# A nanobody against the Lactobacillus prophage DNA packaging protein NU1

How does a binder cover a surface that is both oily and polar? This site on NU1, a prophage DNA packaging protein from Lactobacillus, mixes aromatic and aliphatic side chains with exposed backbone groups. Burying the former is favorable, but the latter need hydrogen-bond partners to replace the water they lose.

Target sequence: MQSSKPYLNRKEIAKYFGVADSTITYWASLGMPVANIDGRKLYGKASITAWLASHEMPSQKQNKKPVTMGVVKD

Starting nanobody: QVQLVESGGGLVQAGGSLRLSCAASRSDSRPFFMGWYRQAPGKQRELVADILRNGNTNYADSVKGRFTIARDNAKNTAYLQMNSLKPEDTAVYYCNAIYLDGPPRSLWGQGTQVTVSS

This is the structural model for those sequences.
């Protein structure tokens, strides 16, 4: 069984992405998915990566296909 | 407009190798994230491999040990070395780059076909 940390706390996810803790808070204010379990905020590597990828630039036109991954499932 | 230029796809025999490249057309900022997704007919697009600005890498289980991602930050280019290719790797491969100079901004390549024949 692989070591599993699919969800991290804020400091851990900031370290994983190599960003400041305040960047994680900022992304949350933009709608980044955050799990809430008993009042604790947990951050999923996969769901956040998908959320970041979904922010397509307005000028990016015919490169994308109708994309089930571009719609965040989480 | 910033564009991603993908290259290196094509037709290859099973067991063969290909190297995909993805270069940002502008060099005025460095991507936070560069990665490759693939989509085969009738399947959902899946993340194959990615590399963050800090050097952290991730791989889908189906490609671990066969594919290697790297980036050249001076050229804003990512490379995906694909070894031991299988017919199951047949898909359109899309490069993705994410920039963090403000709100997150994501760019996608147009896709390159990789076809692995048995």
């Amino acid at each position: 069984m692989q070591s599993s940390k699919p969800y991290l706390n804020r400091k851990e996810i900031a370290k994983y992405f190599g960003v400041a803790d305040s960047t994680i808070t900022y992304w949350a204010s933009l709608g980044m998915p955050v799990a809430n379990i008993d009042g604790r905020k947990l951050y999923g590597k996969a769901s956040i990566t998908a959320w970041l990828a979904s922010h397509e630039m307005p000028s990016q036109k015919q490169n994308k296909k109708p994309v089930t991954m571009g719609v965040v499932k989480d | 407009q910033v564009q991603l230029v993908e290259s290196g796809g094509g037709l290859v025999q099973a067991g063969g190798s290909l190297r995909l490249s993805c270069a940002a057309s502008r060099s005025d900022s460095r991507p936070f994230f560069m990665g490759w997704y693939r989509q085969a007919p009738g399947k959902q697009r899946e993340l194959v491999a990615d590399i963050l600005r800090n050097g952290n890498t991730n791989y889908a289980d189906s490609v671990k040990g066969r594919f290697t991602i790297a980036r050249d930050n001076a050229k804003n280019t990512a490379y995906l070395q694909m070894n031991s290719l299988k017919p199951e790797d047949t898909a359109v491969y899309y490069c993705n780059a994410i920039y963090l100079d403000g709100p997150p901004r994501s760019l996608w390549g147009q896709g390159t076909q990789v076809t692995v024949s048995s």

Residues are numbered sequentially along each chain, not by an antibody scheme. Every structure and every effect on binding described here comes from computation, not experiment. Each step makes substitutions in the reference, the best design so far.

## CDR1 and CDR2 at the aromatic patch

Where does a variant with F32->A and N58->W land relative to the starting reference? Far below it in predicted binding. F32 had covered target F17 and W27, and N58 had hydrogen-bonded to target Y16. The variant cannot be placed reliably, and either the lost ring or the added bulk could be responsible.

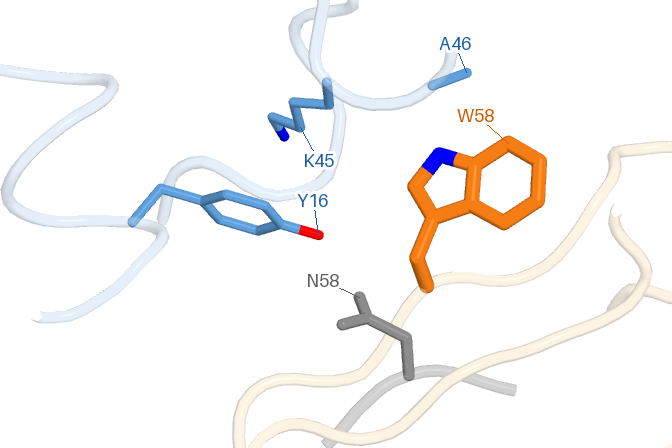
N58->W near target Y16, K45 and A46, with the old side chain gray, the new one orange and target residues blue. Here and below, any dashes link polar atoms that lie close in one sampled model; a bond that most other predictions lack is treated as absent in the text.

What would you expect from F33->V together with L52->V? Much stronger predicted binding, and this becomes the reference. V52 keeps the leucine's contacts with target Y16 and F17, while V33 only grazes F17 and T49, the latter once F33's packing partner. Binder N96 and W108 gain packing on target A53, though N58's bond to Y16 and some packing on target H55 go. Smaller side chains may let the binder settle closer.

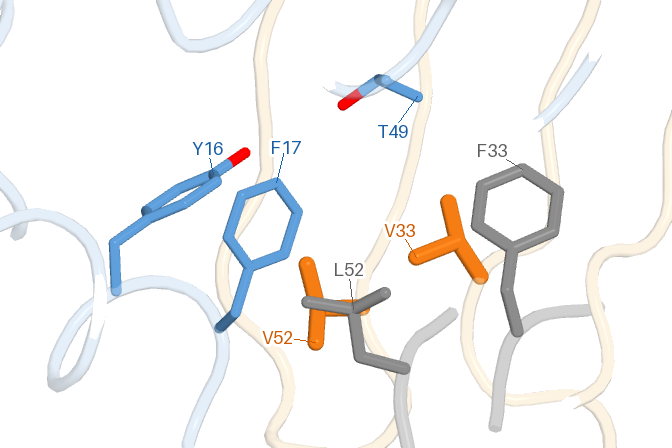
L52->V and F33->V beside target Y16, F17 and T49.

Should V52->L with N56->G count as a downgrade? Yes, a large one is predicted, with no trustworthy binding geometry. V52 had rested on target Y16 and F17, while N56 had touched Q2 and Y16 and bonded to the Y16 backbone. Glycine has no side chain for that job, but the two effects are not separated here.

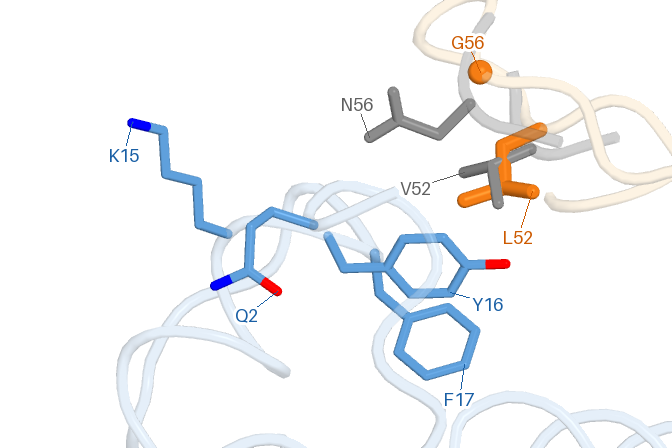
V52->L and N56->G near target Q2, K15, Y16 and F17.

## The flanks of CDR3

Does L107->V hurt or help? Neither, in the model, so the reference stays. Leucine lies against target M57 and Q60, whereas valine makes no consistent contact. That packing may be dispensable, or offset by new contacts from binder V33 and D50 to target F17 and Y16.

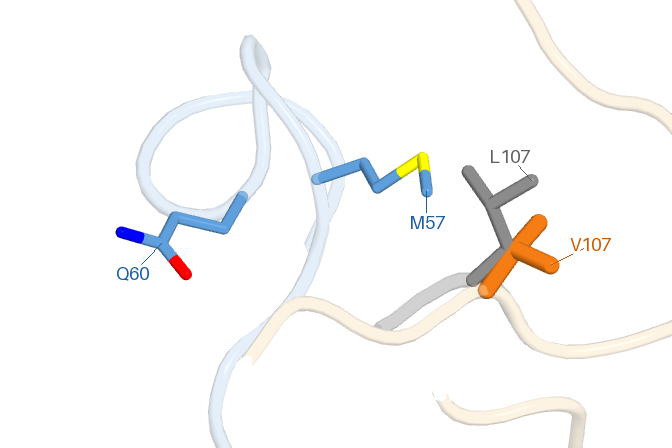
L107->V beside target M57 and Q60.

Does L100->I compromise binding? No, it strengthens predicted binding and is carried forward. Both isomers pack on target W27, and binder P104 now reaches target L30. Branching nearer the backbone may shape the loop more suitably.

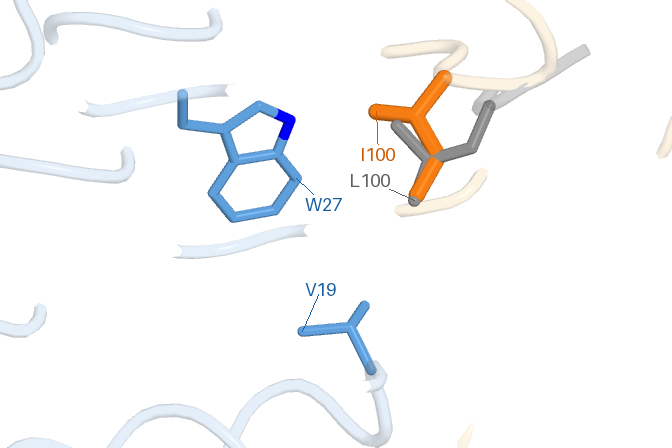
L100->I near target V19 and W27.

## Around target Y16 and F17

Where does V52->A land relative to the reference? Far below it, by prediction. Alanine loses valine's hold on target Y16 and F17, probably leaving a gap against the rings that a new contact between binder P104 and target W27 cannot make up for.

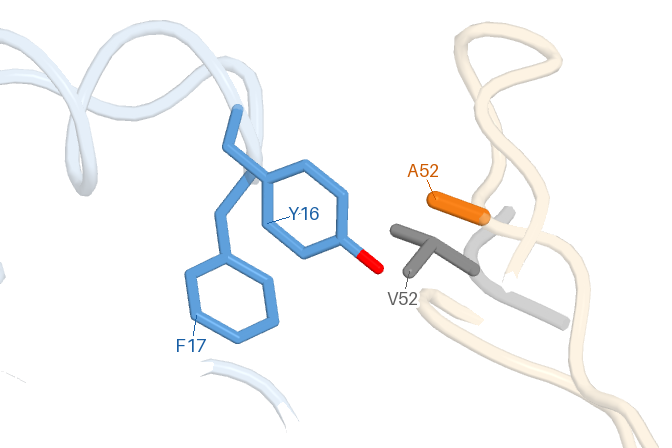
V52->A facing target Y16 and F17.

What should we expect from V52->M with P103->M? Much weaker binding, the model suggests. M52 still meets target Y16 and F17, and M103 skims L30 as well as the Y26 that proline brushed. The contacts do not explain the drop, though two flexible chains replacing compact ones could be costly.

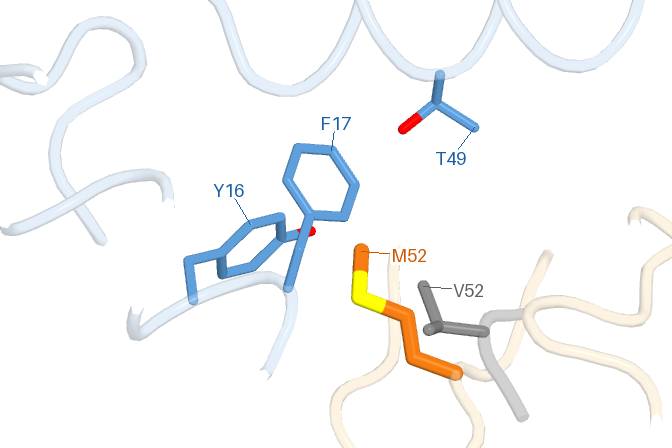
V52->M near target Y16, F17 and T49.

Is N56->D a downgrade? Yes, a severe one in the prediction, which finds no dependable pose. Asparagine packs on target Y16 and hydrogen-bonds to its backbone. Aspartate is nearly the same shape but charged and unable to donate, which suggests that the amide serves a backbone carbonyl.

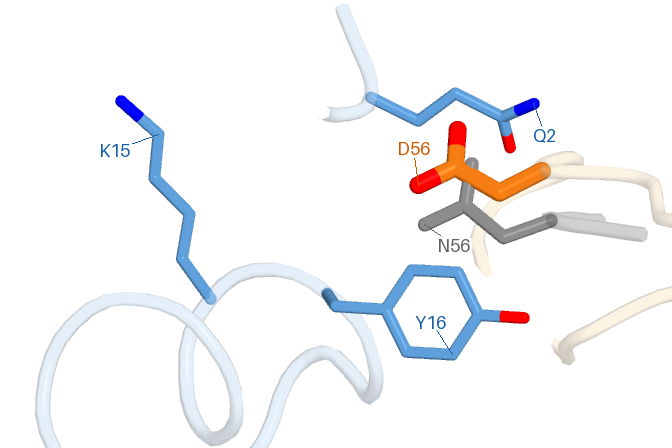
N56->D near target Q2, K15 and Y16.

Does F32->I help or hurt? It hurts predicted binding. Phenylalanine spans target F17, V19 and W27, while isoleucine reaches only F17. Despite small gains elsewhere, the patch appears to need the breadth of a ring.

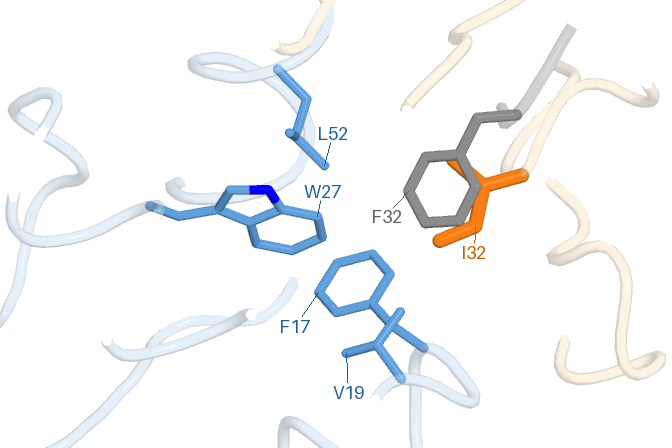
F32->I among target F17, V19, W27 and L52.

Does V52->L alone compromise binding? Yes, computed binding weakens. Leucine still contacts target Y16 and F17, and binder N58 regains its bond to Y16, but binder W108 loses its bond to the target A53 backbone. The longer side chain may shift how the whole nanobody sits, which suggests that valine contributed to the earlier paired gain.

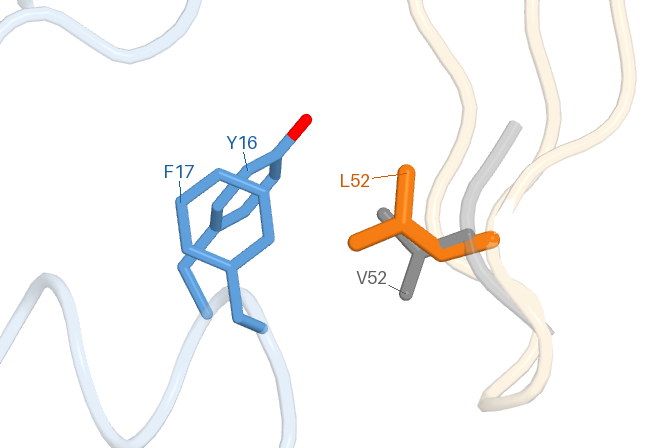
V52->L against target Y16 and F17.

Where does D50->E land? On par in predicted binding, so it is not kept. Aspartate hardly reaches target Y16 and T49, whereas glutamate hydrogen-bonds to both and packs on T49. Stripping water from a carboxylate may cost as much as those bonds return.

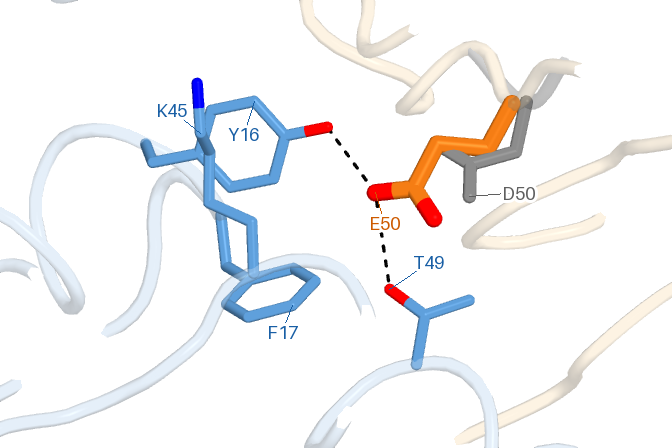
D50->E near target Y16, F17, K45 and T49.

## Target M57 and the W27 patch

What would you expect of Y99->W? Stronger predicted binding, making this the new reference. Both rings pack on target M57, and the larger indole may offer methionine a better surface. Binder F32 also gains contact with target L52.

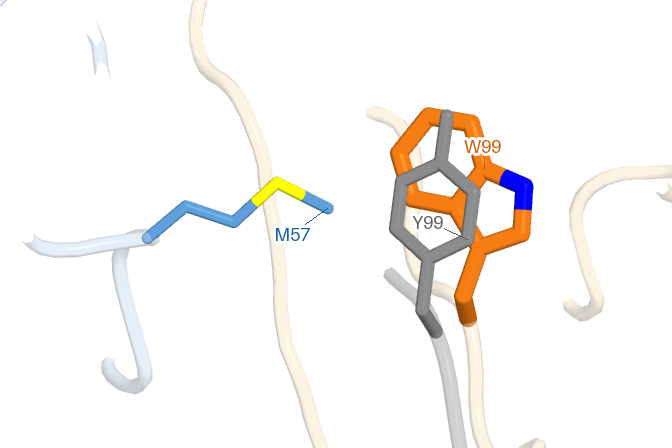
Y99->W beside target M57.

Is I100->T with L107->K a downgrade? No, essentially a lateral move in the model, and the reference stands. Threonine keeps isoleucine's contact with target W27, perhaps because it is similarly branched. Lysine only brushes M57 where leucine packed on M57 and Q60, and binder F32 slips off target L52.

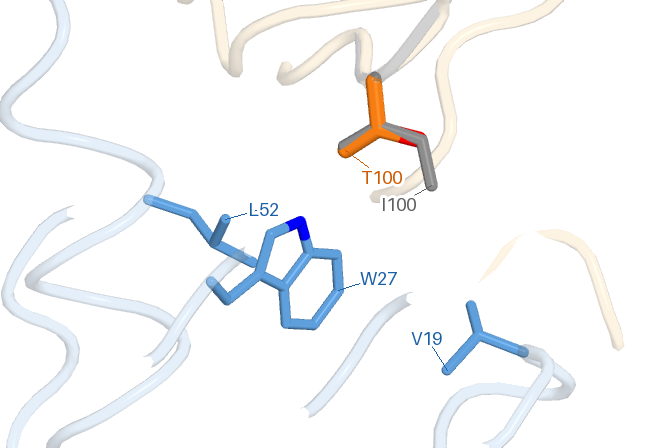
I100->T near target V19, W27 and L52.

Do F32->W and L107->F together hurt or help? They hurt modelled binding. W32 keeps target V19 and bonds to the F17 backbone, but gives up packing on F17, W27 and L52. F107 keeps target M57 without Q60, and binder W99 loses M57. Either larger ring could be displacing useful contacts.

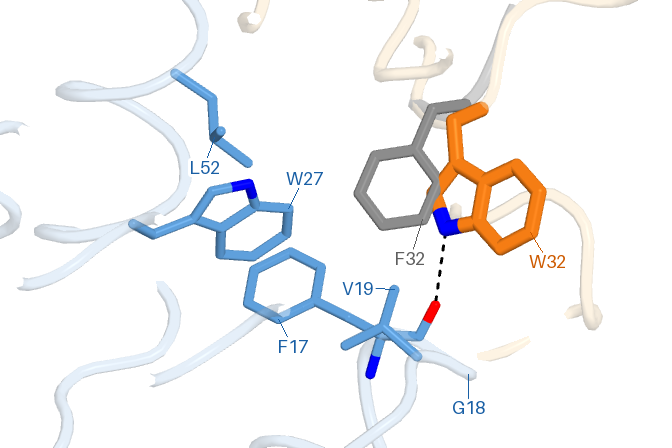
F32->W among target F17, G18, V19, W27 and L52.

## Across the helical face and its edges

Does V52->T compromise binding? Yes, according to the prediction. Threonine contacts target Y16 and F17 as valine does, but replaces a methyl with a hydroxyl, probably a poor trade against aromatic rings. Binder T57 also loses its backbone bond to target Q2.

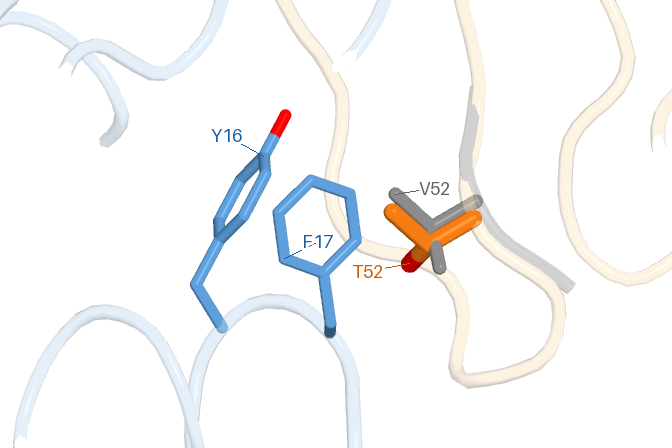
V52->T against target Y16 and F17.

Where does I98->P land? Far below the reference in predicted binding, with no reliable placement. Isoleucine packs on target L52 and A53. Proline offers less reach and no backbone NH, so it may disrupt both that packing and the base of CDR3.

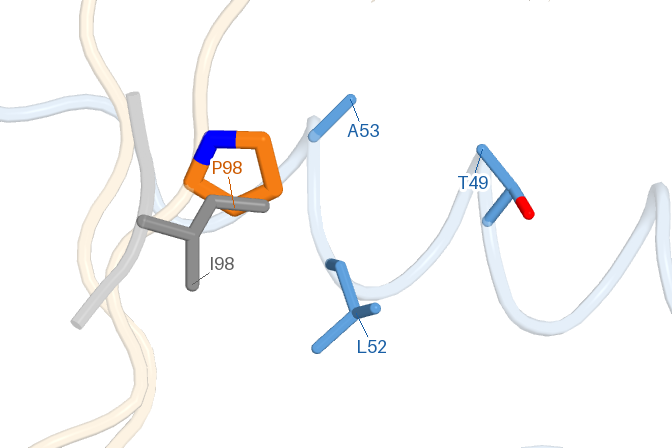
I98->P near target T49, L52 and A53.

What should we expect from P103->I with L107->G? Weaker binding, the model indicates. Position 103 still just grazes target Y26, glycine gives up most of leucine's contact with M57 and Q60, and binder P104 leaves target L30. Removing a proline and adding a glycine could each loosen the loop.

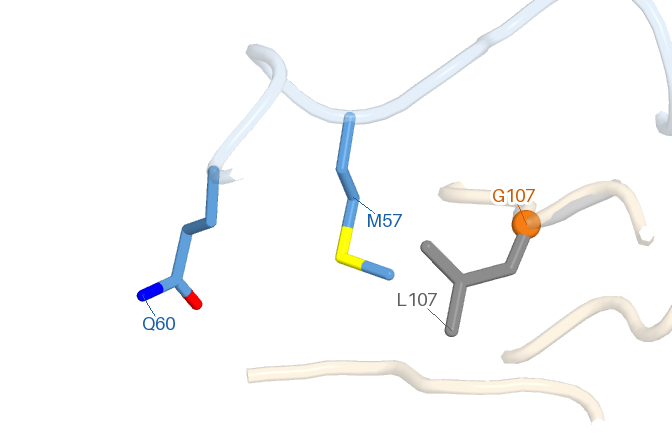
L107->G beside target M57 and Q60.

Should I98->Y be considered a downgrade? Yes, a large predicted one. Tyrosine keeps target L52 but trades A53 for M69, and the binder shifts, pulling its P104 off target W51 and its F32 off target L52. The ring seems too big for isoleucine's place.

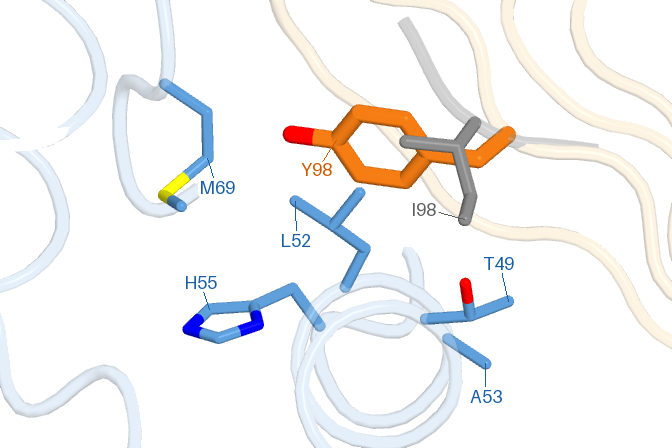
I98->Y near target T49, L52, A53, H55 and M69.

Does D50->K hurt or help? It badly hurts predicted binding, although lysine packs on target Y16 and T49, which aspartate scarcely reaches, and bonds to T49. Contacts with target Q2 and L30 are lost elsewhere. Since glutamate is tolerated, charge is a plausible cause, with target K45 nearby.

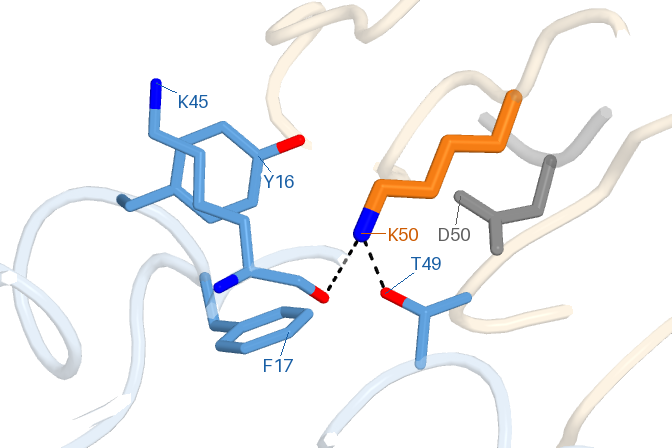
D50->K near target Y16, F17, K45 and T49.

## The whole interface

The best design carries F33->V, L52->V, Y99->W and L100->I. It is predicted to bind far better than the start, with a confidently modelled interface.

Final nanobody: QVQLVESGGGLVQAGGSLRLSCAASRSDSRPFVMGWYRQAPGKQRELVADIVRNGNTNYADSVKGRFTIARDNAKNTAYLQMNSLKPEDTAVYYCNAIWIDGPPRSLWGQGTQVTVSS

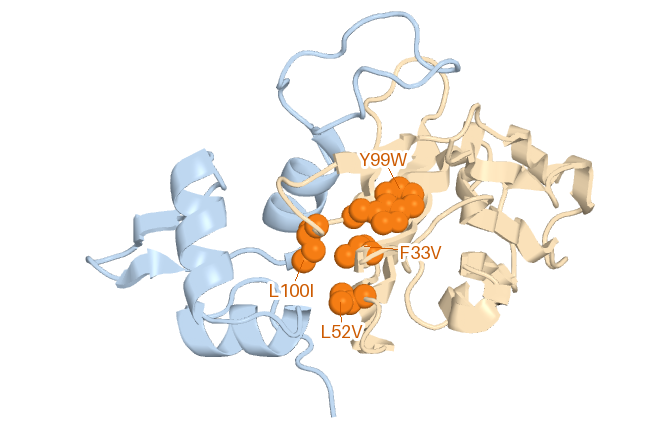
The final complex, with the target pale blue, the binder pale orange and side chains that differ from the start as orange spheres.

So what does this target want? The predictions favor closely sized hydrophobic side chains: phenylalanine at binder position 32 across target F17, V19, W27 and L52, valine at 52 against Y16 and F17, and isoleucine at 98 on L52 and A53. Isoleucine at 100 suits target W27, and tryptophan at 99 suits M57. Valine at 33 accompanies a large gain but is never tested alone.

Around that core, the predictions favor a neutral amide at binder 56 for the target Y16 backbone. Binder N54, S106 and W108 also bond to the target backbone, and P104 packs on target L30, W51, L52 and H55, though none of these four is varied. Position 107 tolerates valine, and position 50 accepts either acid.

The models disfavor a smaller, longer or polar residue at 52, isoleucine at 32, proline or tyrosine at 98, aspartate at 56 and lysine at 50. Extra contacts alone do not ensure better predicted binding, and fit and charge appear to matter more.